The target was a DUF123 domain-containing protein from the Chlorobium/Pelodictyon group.

Target sequence: MSELQCTILGEGCRMGTYILFIRLKAPLLIPFGRFMGGRPVEAPEGDYVYVGSALGERASGSPLALRLLRHASRSGKKPAHPIRRLMLREFQAAGLTSGPSARHPLKHLRWHVDYLLERREAELFRVIAIRSPLRLEDALSVVLNTHPAAEALAPRLGAQDRKQGAHLLRLYDTAAVMADMENAALHLTGN

Starting minibinder sequence: MNLNPTREELTGLTWHEQFDIFLTLYTLATATKDDDSDEGKDIRASHKFVILNILEIRLELKKQ

A model of the two together, with the target as the first chain:
């Protein structure tokens, strides 16, 4: 059911926090940019989760939609993740986009998760977008890092300099983690 | 729900019970970030205590 692939929560703004669910079809050795000095990390076949934020950097624009459409893209002429077309449609219907700039696909790898999503073996298969001006990423990271069915490949993988814990984790029970993360997001947005 | 649990009480809870306490305290701590009353300070202190202890409890369980 493709309609569960793109969940939009919250209201009242075009910024917020997001959760990506990624399926890796084959084991890989991935250098995550400068993480661990470029030392490759072993990424087993299976499902992964990433939490990130798009808050306030372009206050008049559509930072959440632009960030997520970028994550659903690959660099250069590589094909985008199949979910991108659904995301664009759902974001437009929800008023998350403010104009055609959301369709420009030029991507330079920046976040740790970019290096996973760039691989042809990786598929972004679900997105939860959370509209809120609050910084929810750290709370969601605590939920993930304490979850019995989630485990980081390496300490702080996916985190920015001043953050605690990992923001990119391997899943051992994808359905449970997806349900728990959606419930956490609903709680944190007042539901 | 006990928003001021001891470490022993937290250790006896399931992950979902710990999760509910954590999320409730996170929301309250955020809402009271500028509240200098004793109640506001107690909420933020309980939040810090709970987050640190849940992390330690769950990291220890994952090592097993």
């Amino acid at each position: 059911m493709s309609e569960l692939q793109c969940t939009i929560l919250g209201e009242g703004c075009r910024m917020g926090t997001y959760i990506l669910f990624i399926r890796l079809k084959a084991p890989l050795l991935i250098p995550f940019g400068r993480f661990m000095g470029g030392r490759p990390v072993e990424a087993p076949e299976g499902d992964y989760v990433y939490v990130g934020s798009a808050l306030g950097e372009r206050a008049s624009g559509s930072p959440l939609a632009l960030r997520l459409l970028r994550h659903a893209s690959r660099s250069g002429k590589k094909p985008a993740h199949p979910i991108r077309r659904l995301m664009l449609r759902e974001f437009q219907a929800a008023g998350l986009t403010s104009g055609p700039s959301a369709r420009h696909p030029l991507k330079h790898l920046r976040w740790h998760v970019d290096y996973l999503l760039e691989r042809r073996e990786a598929e972004l298969f679900r997105v939860i977008a959370i509209r809120s001006p609050l910084r929810l990423e750290d709370a969601l990271s605590v939920v993930l890092n304490t979850h019995p069915a989630a485990e980081a490949l390496a300490p702080r993988l996916g985190a920015q300099d001043r953050k605690q814990g990992a923001h990119l984790l391997r899943l051992y029970d994808t359905a449970a983690v997806m349900a728990d993360m959606e419930n956490a997001a609903l709680h944190l947005t007042g539901n | 729900m006990n928003l001021n649990p001891t470490r022993e009480e937290l250790t006896g809870l399931t992950w979902h019970e710990q999760f509910d306490i954590f999320l409730t305290l996170y929301t309250l701590a955020t809402a009271t970030k500028d509240d200098d009353s004793d109640e506001g300070k107690d909420i933020r202190a309980s939040h810090k205590f709970v987050i640190l202890n849940i992390l330690e409890i769950r990291l220890e369980l994952k090592k097993q």

All structures and outcomes described here were predicted by a structural model and, however plausible, have not been verified by measurement.

The first mutant changed the binder's lysine 62 to glutamine and was a poorer predicted binder than the starting design, which remained the baseline. From the third helix, Lys62 had hydrogen-bonded to the target backbone at Asn145, His147 and Ala150. Gln62 made no lasting contact, and the binder's Ile51 also came away from target Val142. A long side chain ending in a positive charge probably suited this cluster of backbone carbonyls better than a shorter, neutral amide.

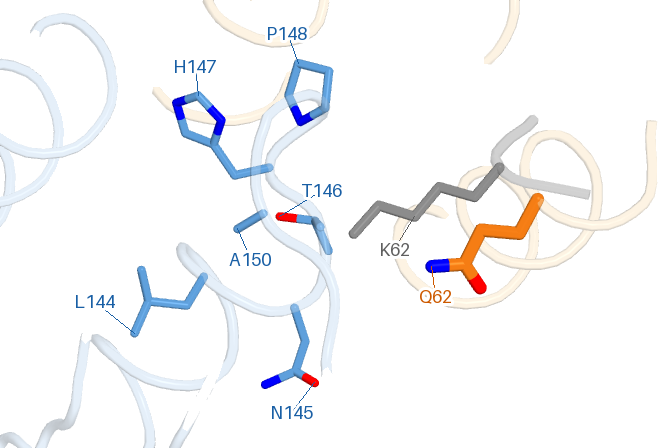
Lysine 62 to glutamine, with the old side chain in gray, the new one in orange, and target residues including Asn145, His147 and Ala150 in blue. Each close-up shows one of several predicted models, with close polar atoms joined by dashes; the discussion ignores those that don't recur across predictions.

Changing phenylalanine 22 to valine, in the second helix, was predicted to diminish binding. The ring had rested against Ala139, Val142 and Val143, a nonpolar patch on a target helix. Valine, though also hydrophobic, made no stable contact there and was apparently too short to reach.

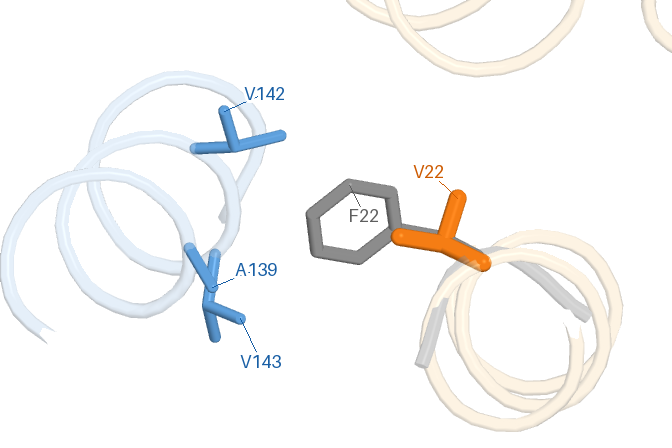
Phenylalanine 22 to valine, beside target Ala139, Val142 and Val143.

The mutant with arginine 58 to tyrosine scored far below the baseline. Arg58, in the third helix, had lain against target Thr146, whereas the tyrosine mutant could not be placed reliably on the target. The loss of positive charge or the stiffness of the ring may have been responsible, but there were no dependable new contacts to examine.

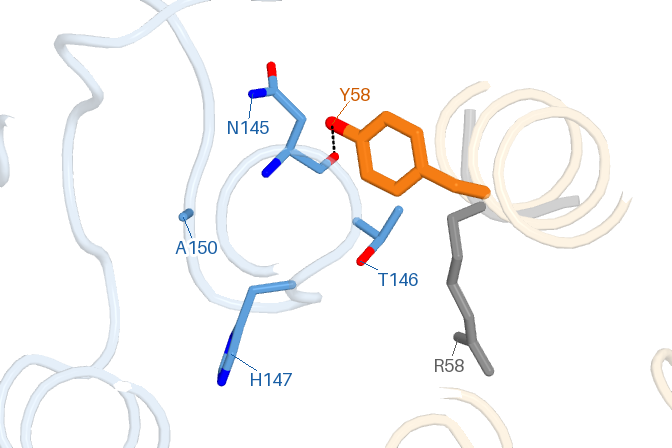
Arginine 58 to tyrosine, near target Asn145, Thr146, His147 and Ala150.

An edit of leucine 23 to serine left predicted binding about the same and was not carried forward. In the second helix, Leu23 had fitted against target Ala184, His187 and Leu188, while the small, polar serine only grazed His187 and Leu188. Elsewhere, the binder's Phe19 gained contact with target His187 and its Tyr26 with target Leu136, while its His16 and Ile51 lost their packing against target Asp180 and Val142. The gains may have offset the losses.

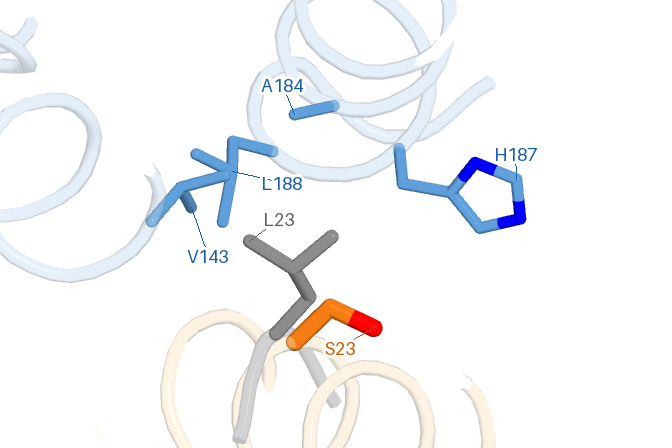
Leucine 23 to serine, with target Val143, Ala184, His187 and Leu188.

Changing leucine 59 to alanine gave a better predicted binder, which became the baseline. Neither residue held a contact with the target from this third-helix position, so the contacts did not explain the gain. Alanine favors helices, and an effect on the binder's own fold was one possibility.

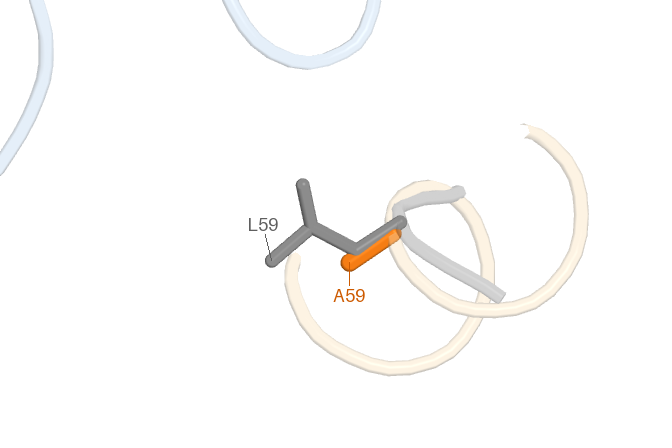
Leucine 59 to alanine, with no target residue near enough to be drawn.

The next mutant, tryptophan 15 to histidine, scored about level with the new baseline, and tryptophan was kept. Trp15, in the second helix, had spread across target Val143, Thr146, His147, Pro148 and Asp180, hydrogen-bonding to both the backbone and the side chain of Thr146. The smaller histidine ring touched only Pro148. The binder's Phe19 left target Ala184 for Thr146 and His147, and its Arg58 reached target Pro148, although its Lys62 lost the bonds to target Asn145 and His147. Neighboring side chains seemed to compensate by covering part of the vacated surface.

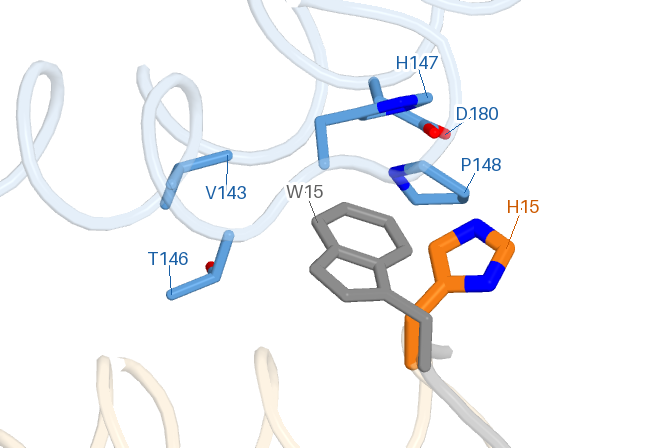
Tryptophan 15 to histidine, among target Val143, Thr146, His147, Pro148 and Asp180.

Converting tyrosine 26 to asparagine was predicted to boost binding, and the edit joined Ala59 in the baseline. The tyrosine, farther along the second helix, had leaned on target Ala139 and Leu188, which asparagine only brushed. Lighter contact did not in itself account for the gain, though a bulky ring may have been an awkward fit at this end of the interface.

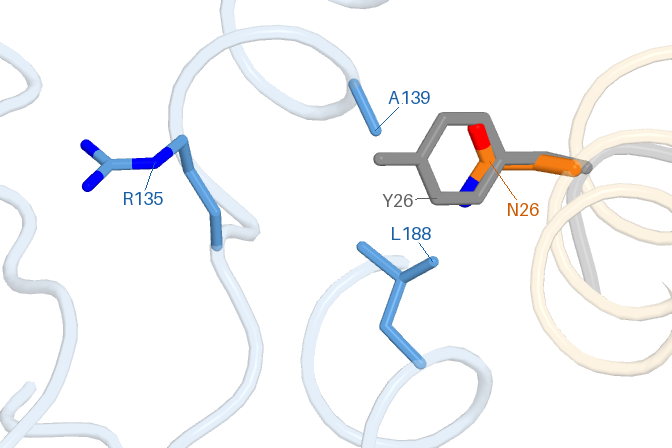
Tyrosine 26 to asparagine, near target Arg135, Ala139 and Leu188.

With tryptophan 15 to asparagine, the design became a far poorer predicted binder. The broad packing of the indole and its hydrogen bonds to target Thr146 gave way to a complex with no trustworthy arrangement. Since histidine had been tolerated on the previous baseline, the position may have needed a flat aromatic surface, which a small amide could not supply.

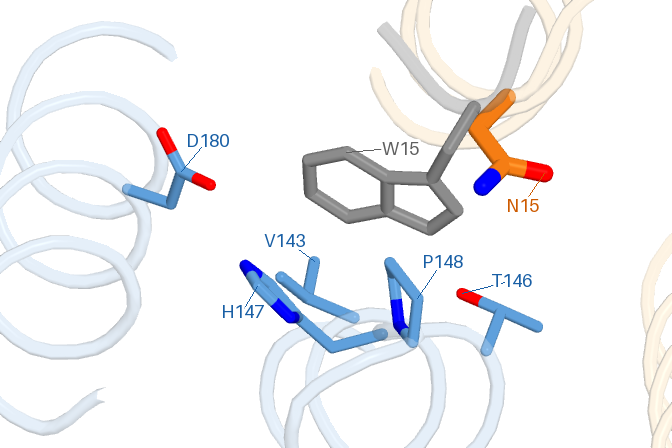
Tryptophan 15 to asparagine, with target Val143, Thr146, His147, Pro148 and Asp180.

The edit of arginine 58 to glutamate was predicted to diminish binding greatly. Glu58 still lay against target Thr146, and the binder's Lys62 even added a contact with target Pro148, so packing offered no explanation. A negative charge may have been unwelcome near the target's backbone carbonyls. Both this result and the earlier one with tyrosine were consistent with a preference for a flexible, positive side chain.

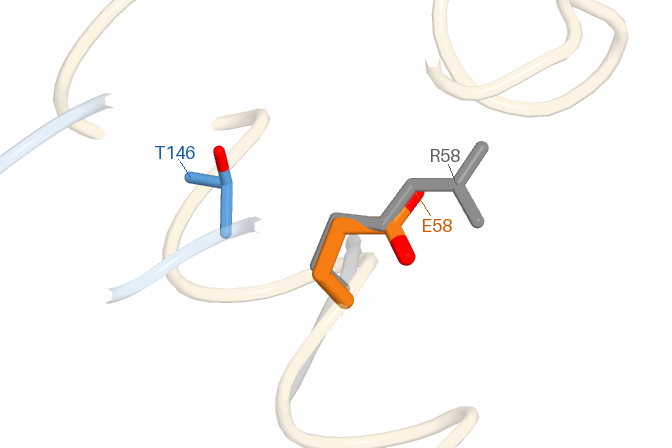
Arginine 58 to glutamate, beside target Thr146.

A double mutant combined phenylalanine 22 to leucine with leucine 23 to phenylalanine, and it scored far below the baseline. Leu22 retained target Ala139 and Val142 but lost Val143. Phe23 added target Ala139 and Val143 to the packing partners of the old leucine, while losing a backbone hydrogen bond to target His187. The binder's Asn26 gained contacts with target Arg135 and Ala139, and its Thr30 with target Leu134, but its Trp15 lost target Val143 and the hydrogen bonds to Thr146. Moving the ring along by one position may have unsettled the seating of the helix, although neither edit could be blamed alone.

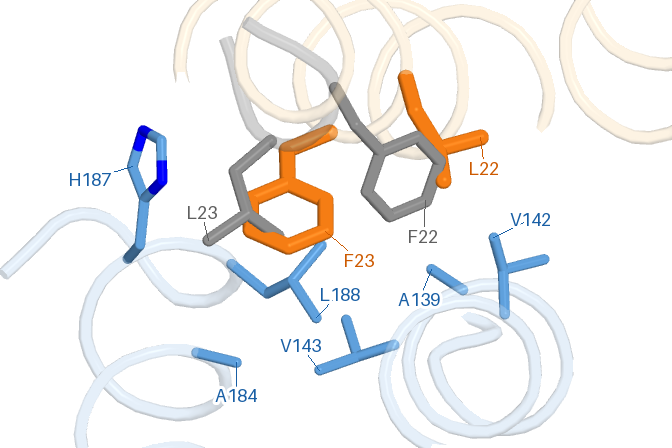
Phenylalanine 22 to leucine and leucine 23 to phenylalanine, facing target Ala139, Val142, Val143, Ala184, His187 and Leu188.

Pairing histidine 16 to leucine with phenylalanine 22 to tyrosine produced a much poorer predicted binder. His16, in the second helix, had touched and hydrogen-bonded to target Asp180. Leucine, which has no side-chain donor to offer a carboxylate, made no lasting contact. Tyr22 preserved the packing of phenylalanine and added a hydrogen bond to the backbone of target Ala139. The cost could have come from the lost Asp180 bond, from bringing a hydroxyl into a nonpolar patch, or from both.

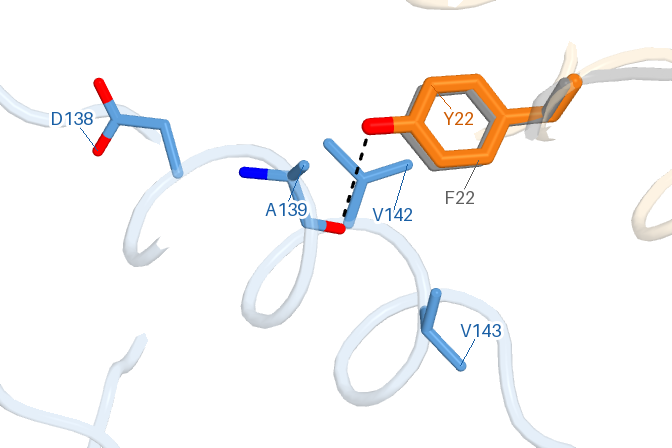
Phenylalanine 22 to tyrosine, beside target Asp138, Ala139, Val142 and Val143.

Together, phenylalanine 22 to lysine and leucine 55 to glycine were predicted to diminish binding sharply. Phe22 had covered the target's nonpolar patch, and Leu55, in the third helix, had met target Thr146. No reliable bound arrangement emerged for the mutant. Burying a charge is generally costly, and glycine both removes packing surface and loosens helices, so either edit could have done the damage.

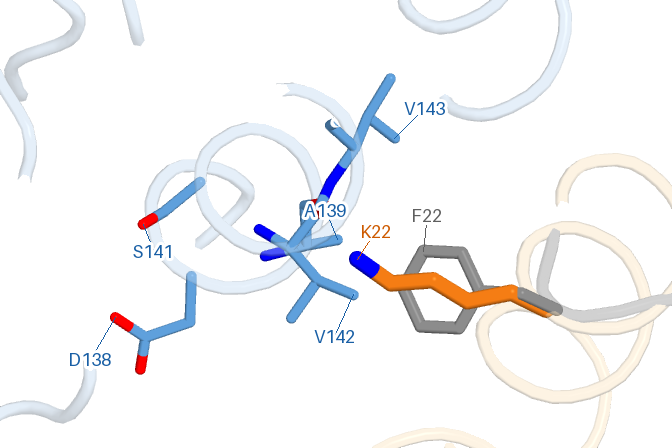
Phenylalanine 22 to lysine, with the mutant laid onto the baseline's pose near target Asp138, Ala139, Ser141, Val142 and Val143.

The mutant carrying leucine 23 to lysine and leucine 55 to phenylalanine scored far below the baseline. Leu23 had engaged target Ala184, His187 and Leu188, and Leu55 target Thr146, but after the edits the binder's placement was uncertain. Serine had been tolerated at position 23, so polarity alone was an unlikely cause. The charge and length of lysine, or the bulk of a ring at position 55, were plausible causes that could not be separated.

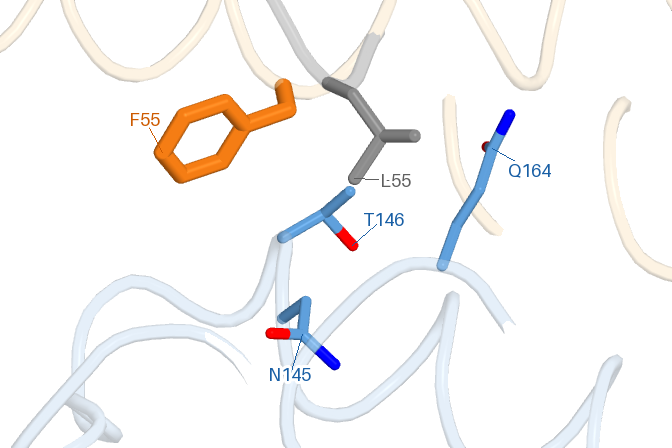
Leucine 55 to phenylalanine, with the mutant superimposed on the baseline's pose near target Asn145, Thr146 and Gln164.

Changing threonine 11 to valine along with isoleucine 54 to leucine yielded a better predicted binder, and both edits entered the baseline. Position 11, in the first helix, had no persistent contact with the target before or after. In the third helix, Ile54 had pressed against target Thr146, which Leu54 only skimmed. The contacts thus left the gain unexplained. It may have arisen within the binder's fold, and it could not be assigned to either edit.

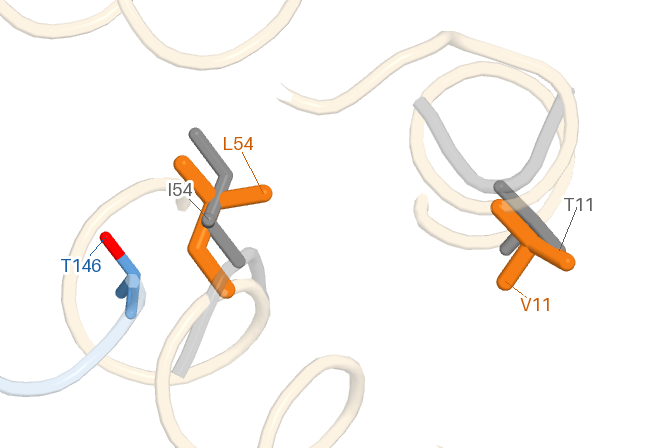
Threonine 11 to valine and isoleucine 54 to leucine, shown with target Thr146.

Another mutant joined phenylalanine 22 to tyrosine with threonine 27 to isoleucine and was a far poorer predicted binder. Tyr22 again kept the ring's packing and bonded to the backbone of target Ala139. In the second helix, Thr27 had hydrogen-bonded to target His187, whereas Ile27 made only glancing contact with His187 and Leu188. The binder's Leu23 lost its backbone bond to target His187, and its Lys62 lost the bonds to target Asn145 and His147. New contacts from Arg58 to target His147 and Pro148, and from Lys62 to target Glu151, evidently did not compensate. Tyrosine 22 had now appeared in two unfavorable pairs, which cast suspicion on it without isolating its effect.

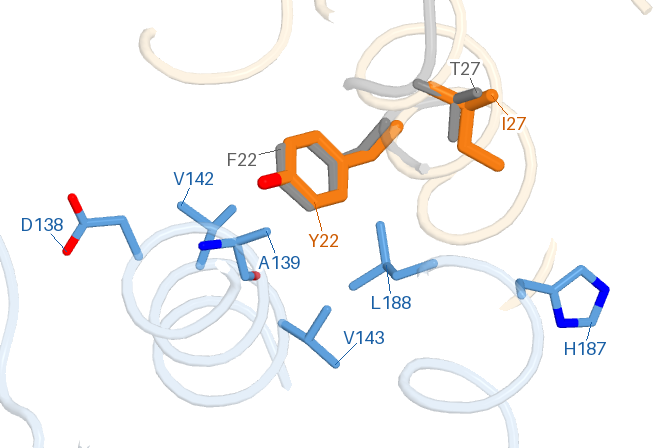
Phenylalanine 22 to tyrosine and threonine 27 to isoleucine, with target residues including Ala139, Val142, Val143, His187 and Leu188.

Changing asparagine 26 to phenylalanine was predicted to diminish binding severely. Where asparagine had lightly touched target Ala139 and Leu188, the ring settled against both and against Leu136. Meanwhile, the binder's Lys62 lost its hydrogen bonds to the target backbone at Asn145 and His147. Asparagine had now outperformed both tyrosine and phenylalanine, suggesting that a ring here bought local packing at the expense of the overall fit.

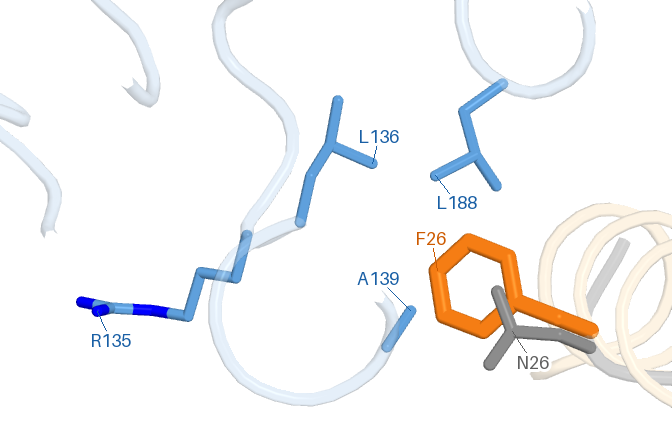
Asparagine 26 to phenylalanine, near target Arg135, Leu136, Ala139 and Leu188.

The mutant with phenylalanine 19 to valine scored above the baseline and replaced it. Phe19, in the second helix, had contacted target Val143 and Ala184, and valine kept only Val143. The hydrogen bonds to target His187 from the binder's Thr27 and Leu23 backbone also disappeared. These losses gave no direct reason for the improvement, but a compact hydrophobic group may have fitted more comfortably between the binder's large Trp15 and Phe22.

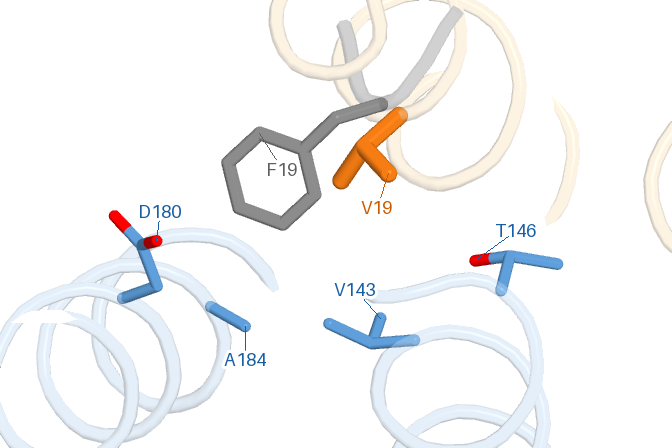
Phenylalanine 19 to valine, among target Val143, Thr146, Asp180 and Ala184.

On its own, threonine 27 to isoleucine made little difference to predicted binding and was not adopted. In this baseline Thr27 only grazed target His187 and Leu188. The larger, nonpolar isoleucine sat more firmly against both, and the binder's Thr24 gained a hydrogen bond to target His187. The neutral outcome pointed further toward Tyr22 as the liability in the earlier pair, though Thr27 had then had a hydrogen bond to lose.

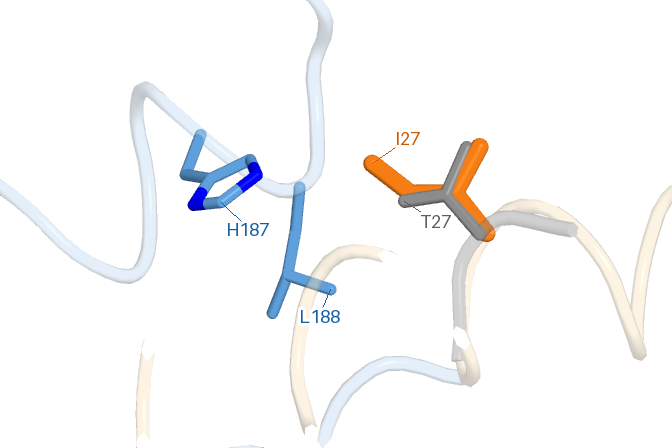
Threonine 27 to isoleucine, beside target His187 and Leu188.

The best design overall carried threonine 11 to valine, phenylalanine 19 to valine, tyrosine 26 to asparagine, isoleucine 54 to leucine and leucine 59 to alanine. It was a far better predicted binder than the starting design, and its interface was modelled with confidence.

Final sequence: MNLNPTREELVGLTWHEQVDIFLTLNTLATATKDDDSDEGKDIRASHKFVILNLLEIRAELKKQ

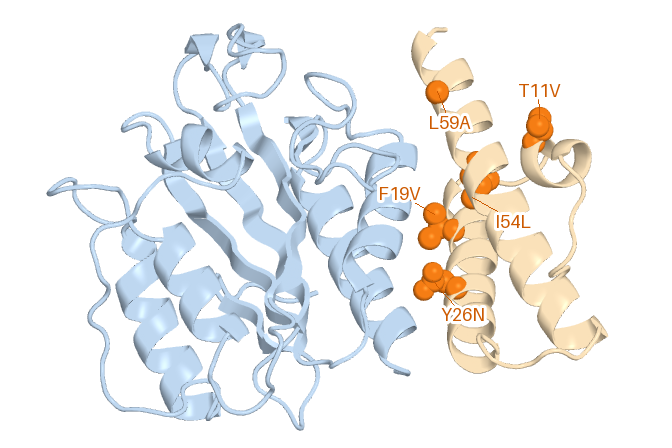
The whole final complex, with the target in pale blue, the binder in pale orange, and side chains that differ from the start as orange spheres.

Against this target, the predictions favored a binder that covered the nonpolar helical surface and supplied hydrogen-bond donors around it. On the binder's second helix, that meant phenylalanine at position 22 against target Ala139, Val142 and Val143, and an aromatic residue at 15 near target Pro148, where tryptophan was retained and histidine tolerated. The binder's His16 bonded to target Asp180, although its contribution was never tested alone, and its Leu23 covered target Ala184, His187 and Leu188, although serine did about as well. On the third helix, the predictions favored the long, positive Arg58 against target Thr146 and Lys62 at the target backbone of Asn145, His147 and Ala150, with the binder's Leu55 also resting on Thr146.

Smaller residues were preferred elsewhere: valine at 19, asparagine at 26 and alanine at 59. The predictions argued against rings at 26, asparagine at 15, valine at 22, tyrosine or glutamate at 58, and glutamine at 62. Every paired edit that replaced Phe22 or Leu55 also fared badly. Added contact was an unreliable guide, since the best predicted binder kept its main aromatic and positively charged anchors while shedding bulk around them.